# Designing a minibinder for an Smr domain-containing protein

The binder covers a patch of helices and loops where aromatic and leucine side chains lie among positive charges. This surface belongs to an Smr domain-containing protein from Betaproteobacteria.

Target sequence: MTSAFECPECGNPRPMVGSCPYCNSNLLPLLHEDTAVFNLKQGSPTVEEAVDRLTHYLRRASEVGIKAIILIHGYGSSGEGGRIKSGVHQALENNYFSDRVDEYYFGEQVAFGGEAYHRLLRRRPSLKSHLKHFKEGNAGMTVLLLGNESRIA

Starting binder: SLSPGEPQSVADLDALIDESFDVFDDIERFGPAEIDRAEARVREILEIARAEQERQRREPTSEEIALHAEQVIGFAEFLLAKLEERRRAQ

Predicted structure:
């Protein structure tokens, strides 16, 4: 399976957001796993557009039951990746997404063999299916752990 | 798997990393005997993973197997350092 999402009406793989491109169903997709990879750089968005896309993606991910997102934003002092990374990191550090994101891990913090890596994998064992993103402390990604949509006092 | 001489599957390497996490979870409760036994086992895990990493380097068959072996090696090395710290704190 090359997609984590399946249309419940026609059975084809589909994106998490939007309608099914094959049958136009508006039903929520079915999950094959609880980790999603989201490329925030696609389409060369501005930082504002990237943050908006992430906001919408987080809402949908919570609805369908995703527990972790590997967010691909890029890095570096030049180019769109560095600006998107900085904008997303600032939003996270300012708790902009705290209603849906319980914890986040910058890729530099979660190299193989680190204590933070251990904690992350124990919290979300399904990330073992996505190890290529963790190699050498990937500065171009951030891991988001989603909380439950309800809180019980 | 149990032997460095045998090829390892993804599932074999995944079991080794799970065992390594269990060692780490218990490390604060280890006395000297547990530290010695854990160190011996972690070194064995490291040997198994390094052997598989070398097999993949010489004759690549699966990027996924190579990545899982690399993960096991990194965490096993981390654990050996933590066990040494625990031993010095005894």
């Amino acid at each position: 399976m090359t997609s984590a999402f399946e249309c419940p009406e026609c059975g084809n793989p589909r994106p998490m957001v939007g309608s099914c491109p094959y049958c136009n169903s508006n039903l929520l997709p079915l999950l094959h796993e609880d980790t999603a990879v989201f490329n925030l750089k696609q389409g060369s968005p501005t930082v504002e557009e990237a943050v908006d896309r992430l906001t919408h993606y987080l809402r949908r991910a919570s609805e369908v039951g995703i527990k972790a997102i590997i967010l691909i934003h890029g890095y570096g002092s030049s180019g769109e990746g560095g600006r998107i990374k900085s904008g997303v990191h600032q939003a996270l550090e300012n708790n902009y997404f705290s209603d849906r994101v319980d914890e986040y891990y910058f890729g530099e913090q979660v190299a193989f063999g680190g204590e933070a890596y251990h904690r992350l994998l124990r919290r979300r064992p399904s990330l073992k299916s996505h190890l290529k993103h963790f190699k050498e402390g990937n500065a171009g990604m951030t891991v988001l752990l989603l909380g439950n949509e309800s809180r019980i006092a | 798997s149990l032997s460095p001489g045998e090829p390892q599957s993804v599932a074999d390497l995944d079991a080794l990393i799970d065992e390594s996490f269990d060692v780490f979870d218990d490390i604060e409760r280890f006395g000297p005997a547990e530290i010695d036994r854990a160190e011996a086992r972690v070194r064995e895990i490291l040997e198994i993973a390094r052997a598989e990493q070398e097999r993949q380097r010489r004759e690549p068959t699966s990027e996924e197997i190579a990545l899982h072996a690399e993960q096991v090696i990194g965490f096993a090395e981390f654990l050996l350092a933590k066990l040494e710290e625990r031993r010095r704190a005894q």

Helix 1 of the 90-residue binder faces target H118, R122 and K128, while helix 3 reaches the F112–G114 loop, Y117, L131 and K135. Residues numbered above 90 always belong to the target.

All structures and binding effects here are a computer model's estimates, presumably sensible but not measured. Each trial is compared with the reference, the best design so far, and its substitutions are dropped unless stated otherwise.

## The rim of the interface

Q: Trial 1 makes Q8K, I17N, G74A and A76S. Binder I17 in helix 1 grazes target K128, G74 in helix 3 grazes G113, and Q8 (loop) and A76 (helix 3) make no lasting contact. What happens?

A: Predicted affinity increases greatly, and all four substitutions enter the reference. A74 rests on F112, N17 brushes H118, and K8 and S76 stay uninvolved. Elsewhere, D14 gains packing with K128 and L67 with L131, while F21 loses L121, and F24 and D25 lose H118. The added methyl at 74 may fill a small gap, but its contribution is not isolated.

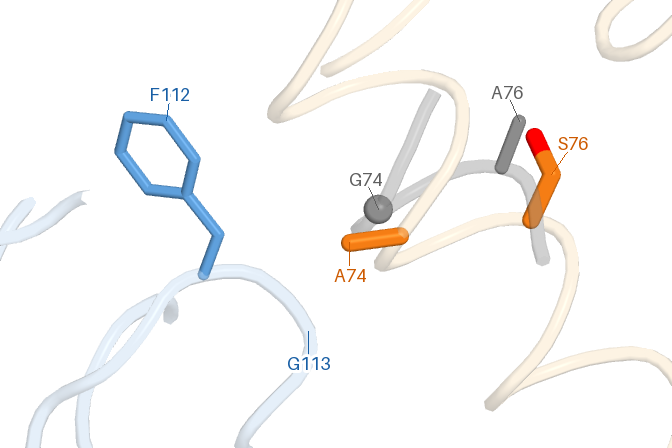
G74A and A76S are shown with target F112 and G113, with old side chains gray, new ones orange and target residues blue. Dashes in these pictures mark polar contacts in a single prediction; the discussion ignores those that don't recur across predictions.

## The basic and aromatic surfaces

Q: In helix 1, D18 forms a salt bridge with target K128, and D25 with R122. How does trial 2, D18I with D25G, fare?

A: It is predicted to bind much more weakly, and no reliable binding position emerges. Losing charge pairs probably hurts, and glycine may also loosen the helix.

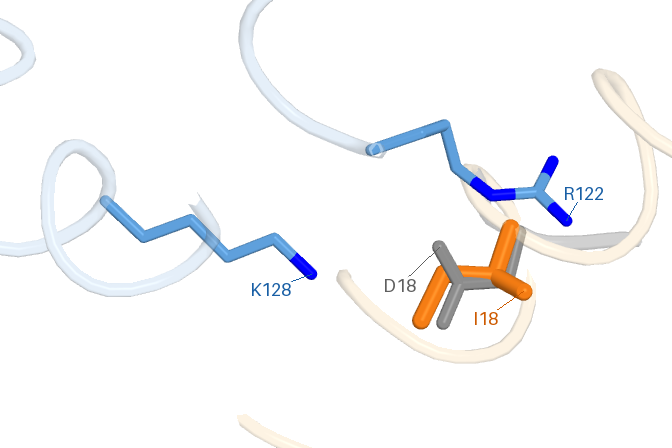
D18I is overlaid on the reference pose with target R122 and K128.

Q: Trial 3 combines N17L, D25Q, H68L and Q71W. N17 brushes target H118 and D25 pairs with R122. In helix 3, H68 touches L131, while Q71 lies against F112 and hydrogen-bonds to Y117. What follows?

A: The predicted effect is strongly negative, leaving the new contacts uncertain. Tryptophan may be too bulky for the glutamine's site, though any of the substitutions could contribute.

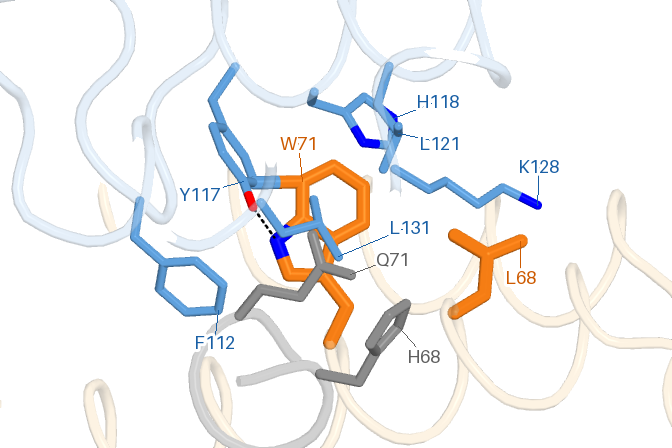
Q71W and H68L appear with target F112, Y117 and L131.

Q: Trial 4 pairs E70D with Q71W. Both original residues touch target F112, with E70 also bridging to K135 and Q71 bonding to Y117. What is the result?

A: Predicted affinity decreases sharply, and the binder cannot be placed with confidence. Aspartate keeps the charge whereas tryptophan removes the amide, making Q71W the likelier cause.

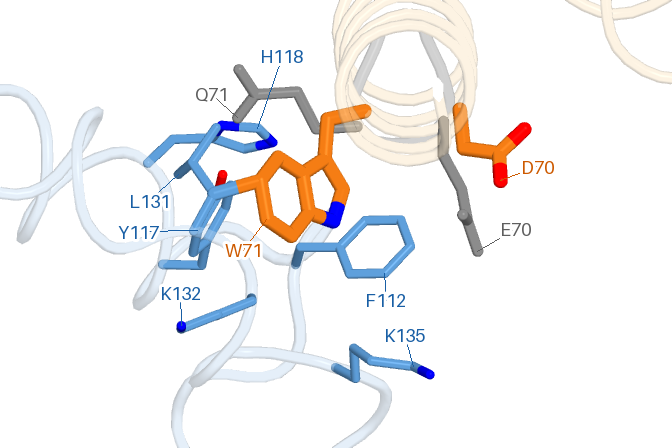
Q71W and E70D are drawn with target F112, Y117 and K135.

Q: Binder F21 in helix 1 lies against target H118, R119 and R122, and F78 in helix 3 covers G113 and E115. What do F21I and F78R do in trial 5?

A: Much weaker binding is predicted, without a dependable arrangement. Flat rings may cover these surfaces better than a branched or charged side chain can.

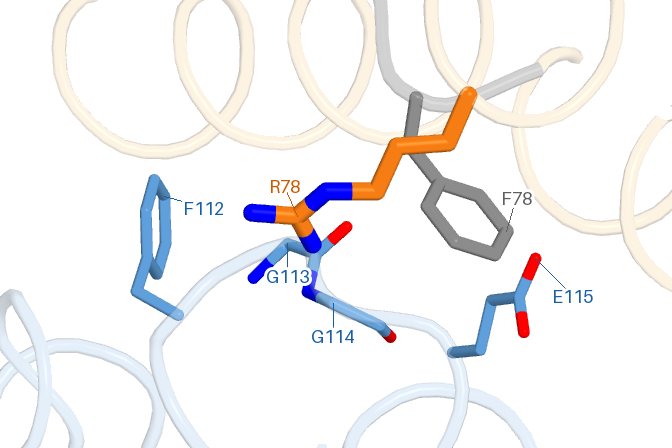
F78R is shown with target F112, G113, G114 and E115.

Q: Trial 6 makes N17L, F21T, D25E and L67F. The first three positions face the target's H118–R122 stretch, while L67 in helix 3 nestles among F112, L131, K132 and K135. How does binding respond?

A: Predicted affinity falls steeply, and the contacts are unresolved. Threonine may cover too little at 21, and phenylalanine may crowd position 67.

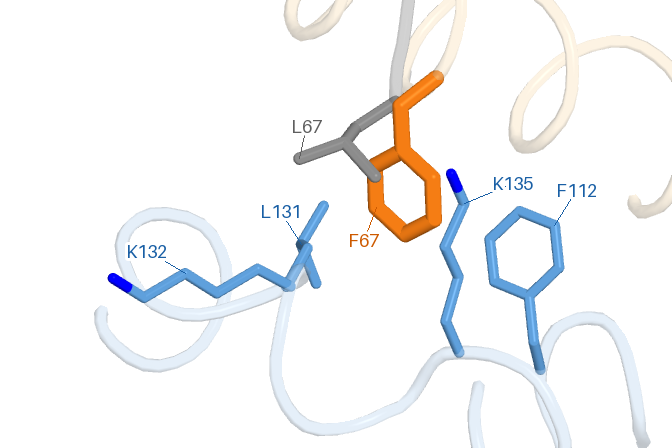
L67F appears with target F112, L131, K132 and K135.

Q: D22 in helix 1 pairs with target R122, and E70 touches F112 and pairs with K135. What comes of D22Q and E70I in trial 7?

A: The predicted effect is large and negative, with no trustworthy placement. Each substitution removes an acid opposite a basic residue, which plausibly explains the loss.

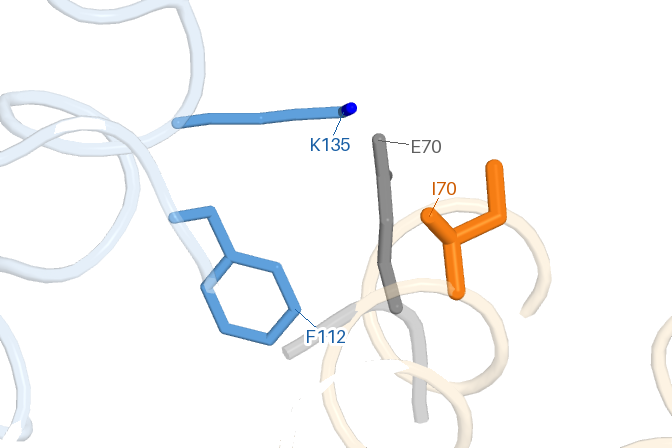
E70I is drawn with target F112 and K135.

Q: Trial 8 alters helix 1 with N17L and I27G. N17 only skims target H118, and I27 has no persistent target contact. Does this matter?

A: The variant is predicted to bind far more weakly, in an uncertain position. The contacts do not explain this, although glycine might destabilize the binder's fold.

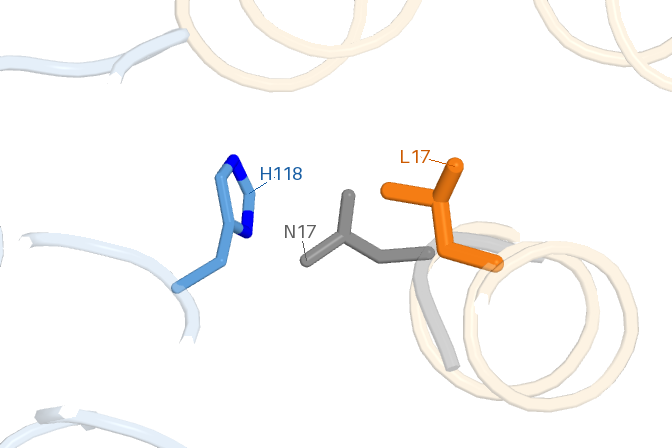
N17L is overlaid on the reference pose with target H118.

Q: D14 in helix 1 lies along target K128 and forms a salt bridge with it, while F75 in helix 3 touches H118. What about D14F and F75W in trial 9?

A: Predicted affinity drops greatly, and no clear complex emerges. The lost charge, the larger ring at 75, or both could be responsible.

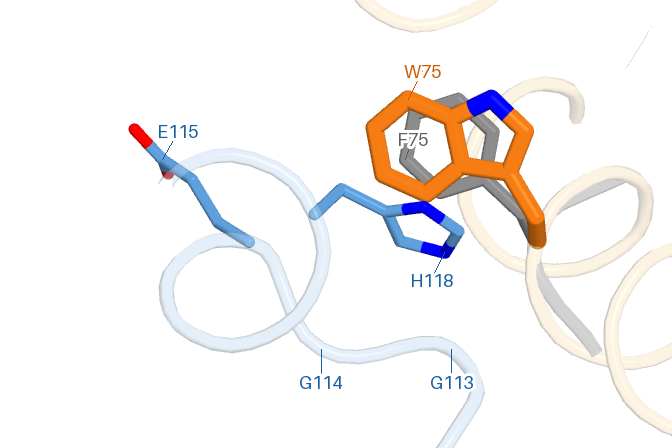
F75W is laid onto the reference pose with target G113, G114, E115 and H118.

Q: Trial 10 brings F24Y, D25L, L67Q and F75R. F24 in helix 1 touches target E115, D25 pairs with R122, L67 sits by F112 and L131, and F75 meets H118. What is the effect?

A: It is predicted to be strongly negative, with the binder's position in doubt. Polar replacements may spoil the packing, and leucine cannot keep the salt bridge.

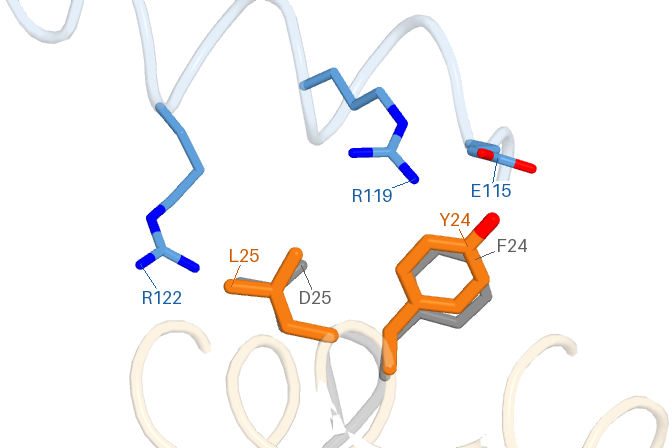
F24Y and D25L are laid onto the reference pose with target E115, R119 and R122.

## Around target Y117 and H118

Q: Binder H68 touches target L131, and Q71 contacts F112 and hydrogen-bonds to Y117. How do H68Y and Q71M fare in trial 11?

A: Predicted binding is much weaker. Y68 and M71 both rest on L131, and position 71 loses F112 and Y117. F78 gains H118, while D14 loses its packing with K128. Methionine's inability to replace the hydrogen bond is a likely factor.

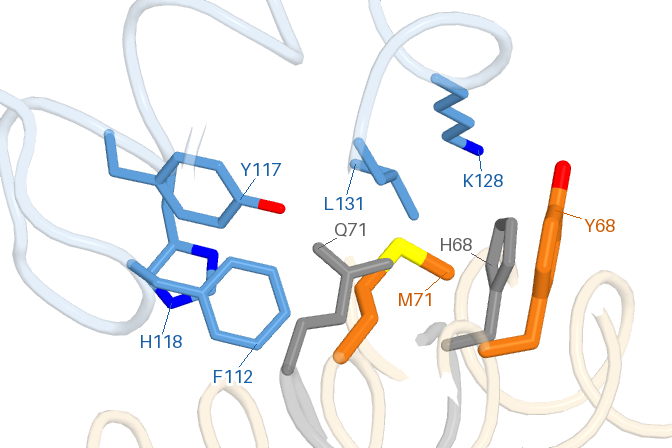
Q71M and H68Y appear with target F112, Y117 and L131.

Q: Trial 12 makes F21D and A74V, where F21 covers target H118, R119 and R122, and A74 touches F112. What changes?

A: Predicted affinity decreases greatly. D21 hydrogen-bonds to H118 and forms a salt bridge with R122, V74 still touches F112, and F24 gains H118. However, D14 loses K128 and L67 loses L131, suggesting that the new polar contacts do not repay a poorer overall fit.

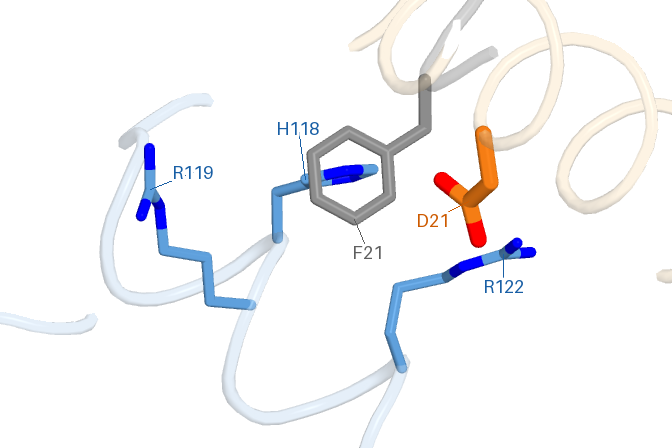
F21D is shown with target H118, R119 and R122.

## Helix 3 and target F112

Q: Binder L67 contacts target F112, L131, K132 and K135, while E70 touches F112 and pairs with K135. What do L67I and E70D do in trial 13?

A: The design is predicted to bind much more tightly and becomes the reference. I67 keeps F112, L131 and K132, and D70 keeps F112 and the K135 salt bridge. In helix 1, F21 gains Y117 and L121, and F24 gains H118. Together, the reshaped hydrophobic residue and shorter acid may seat both helices better. This also supports Q71W as the problem in trial 4.

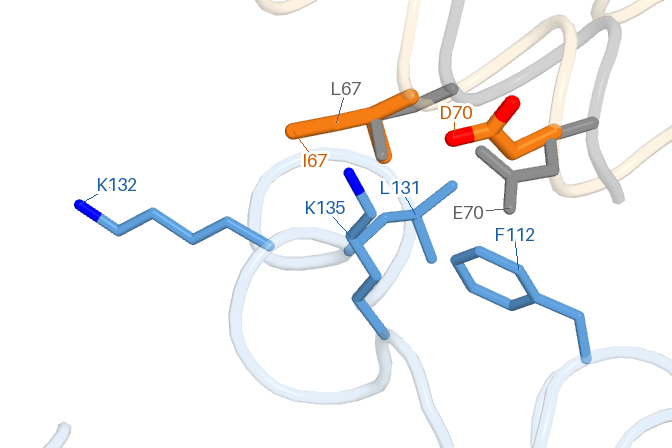
L67I and E70D are drawn with target F112, L131, K132 and K135.

Q: Trial 14 combines F24Y, D70M, A74S and K82Q. F24 touches target E115 and H118, D70 and A74 meet F112, D70 also pairs with K135, and K82 in helix 3 lacks a regular target partner. What results?

A: The predicted effect is strongly negative, and the interface becomes uncertain. Losing the K135 charge pair is one plausible cause among several.

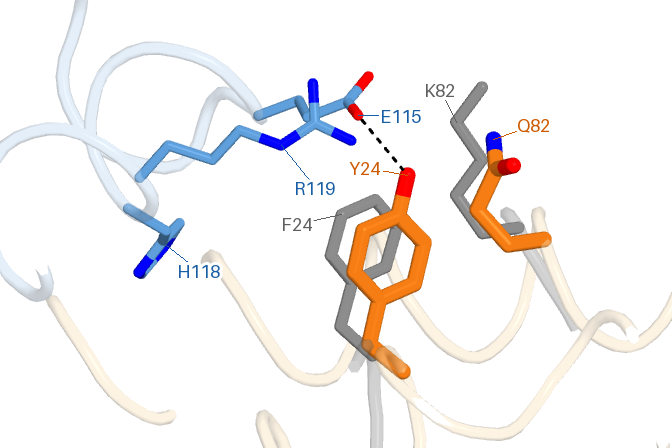
F24Y and K82Q appear with target E115, H118 and R119.

Q: Trial 15 makes H68Y and Q71L. Both original residues touch target L131, and Q71 also meets F112 and bonds to Y117. How does the pair perform?

A: Far weaker binding is predicted, with no reliable geometry. Like methionine, leucine lacks the amide that Y117 seems to favor, but H68Y accompanies both and may share the blame.

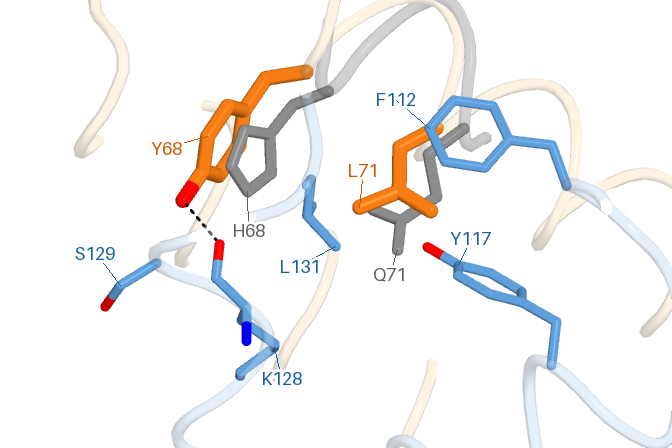
Q71L and H68Y are shown with target F112, Y117 and L131.

Q: Trial 16 introduces S20L, Q71A, A74E and F78D. S20 in helix 1 has no stable target contact, Q71 bonds to Y117, A74 touches F112, and F78 covers G113–E115. What happens?

A: Predicted affinity falls sharply, and the new contacts cannot be trusted. Likely costs include the lost hydrogen bond and an acid replacing the ring beside target E115.

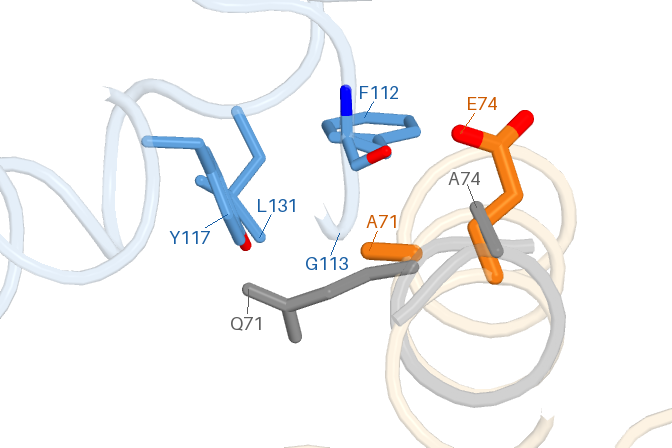
Q71A and A74E are drawn with target F112, G113, Y117 and L131.

Q: Binder I67 touches target F112, L131 and K132, and A74 also meets F112. What follows from I67L and A74L in trial 17?

A: The predicted effect is large and negative, with no convincing placement. Earlier references accommodate L67, so crowding at 74 seems likely, though the reversal may also cost something.

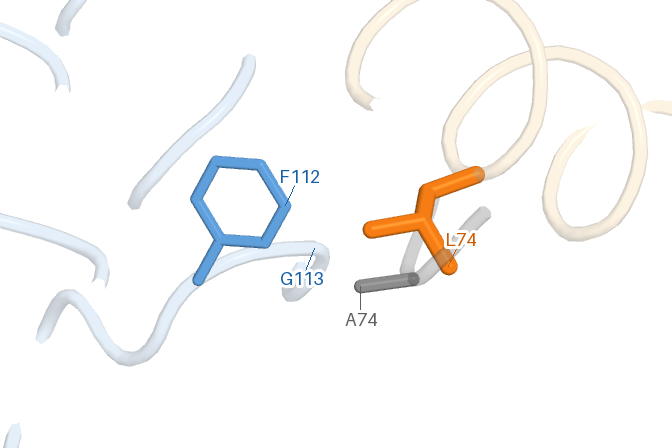
A74L appears with target F112 and G113.

## The whole interface

The best design carries Q8K, I17N, G74A and A76S from trial 1, plus L67I and E70D from trial 13. It is predicted to bind far more tightly than the starting binder, with a confidently modelled interface.

Final binder: SLSPGEPKSVADLDALNDESFDVFDDIERFGPAEIDRAEARVREILEIARAEQERQRREPTSEEIAIHADQVIAFSEFLLAKLEERRRAQ

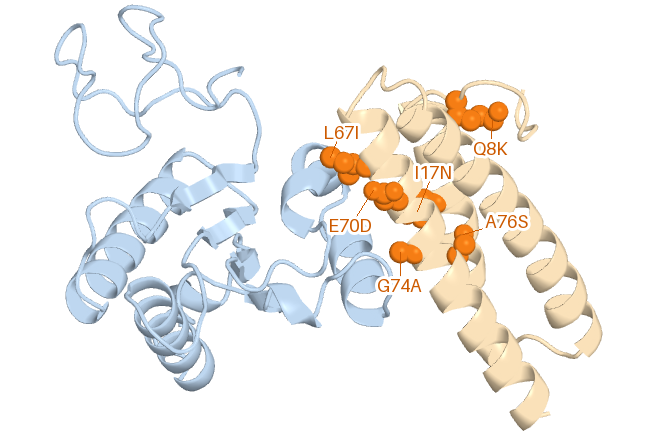
The final complex shows the target in pale blue, the binder in pale orange and the side chains that differ from the start as orange spheres.

Because substitutions always come in groups here, preferences at single positions are inferences. The predictions favor binder acids opposite the target's basic residues: D14 and D18 for K128, D22 and D25 for R122, and D70 for K135. They also favor phenylalanines at binder positions 21, 24, 75 and 78, covering the target's H118 helix and the adjoining glycine loop.

Around target F112, Y117 and L131, the favored combination is a branched I67, H68, a short acidic D70, a hydrogen-bonding Q71 and a small A74. The predictions argue against neutralizing the acids, replacing the phenylalanines or Q71, going beyond alanine in size at 74, and putting glycine into helix 1.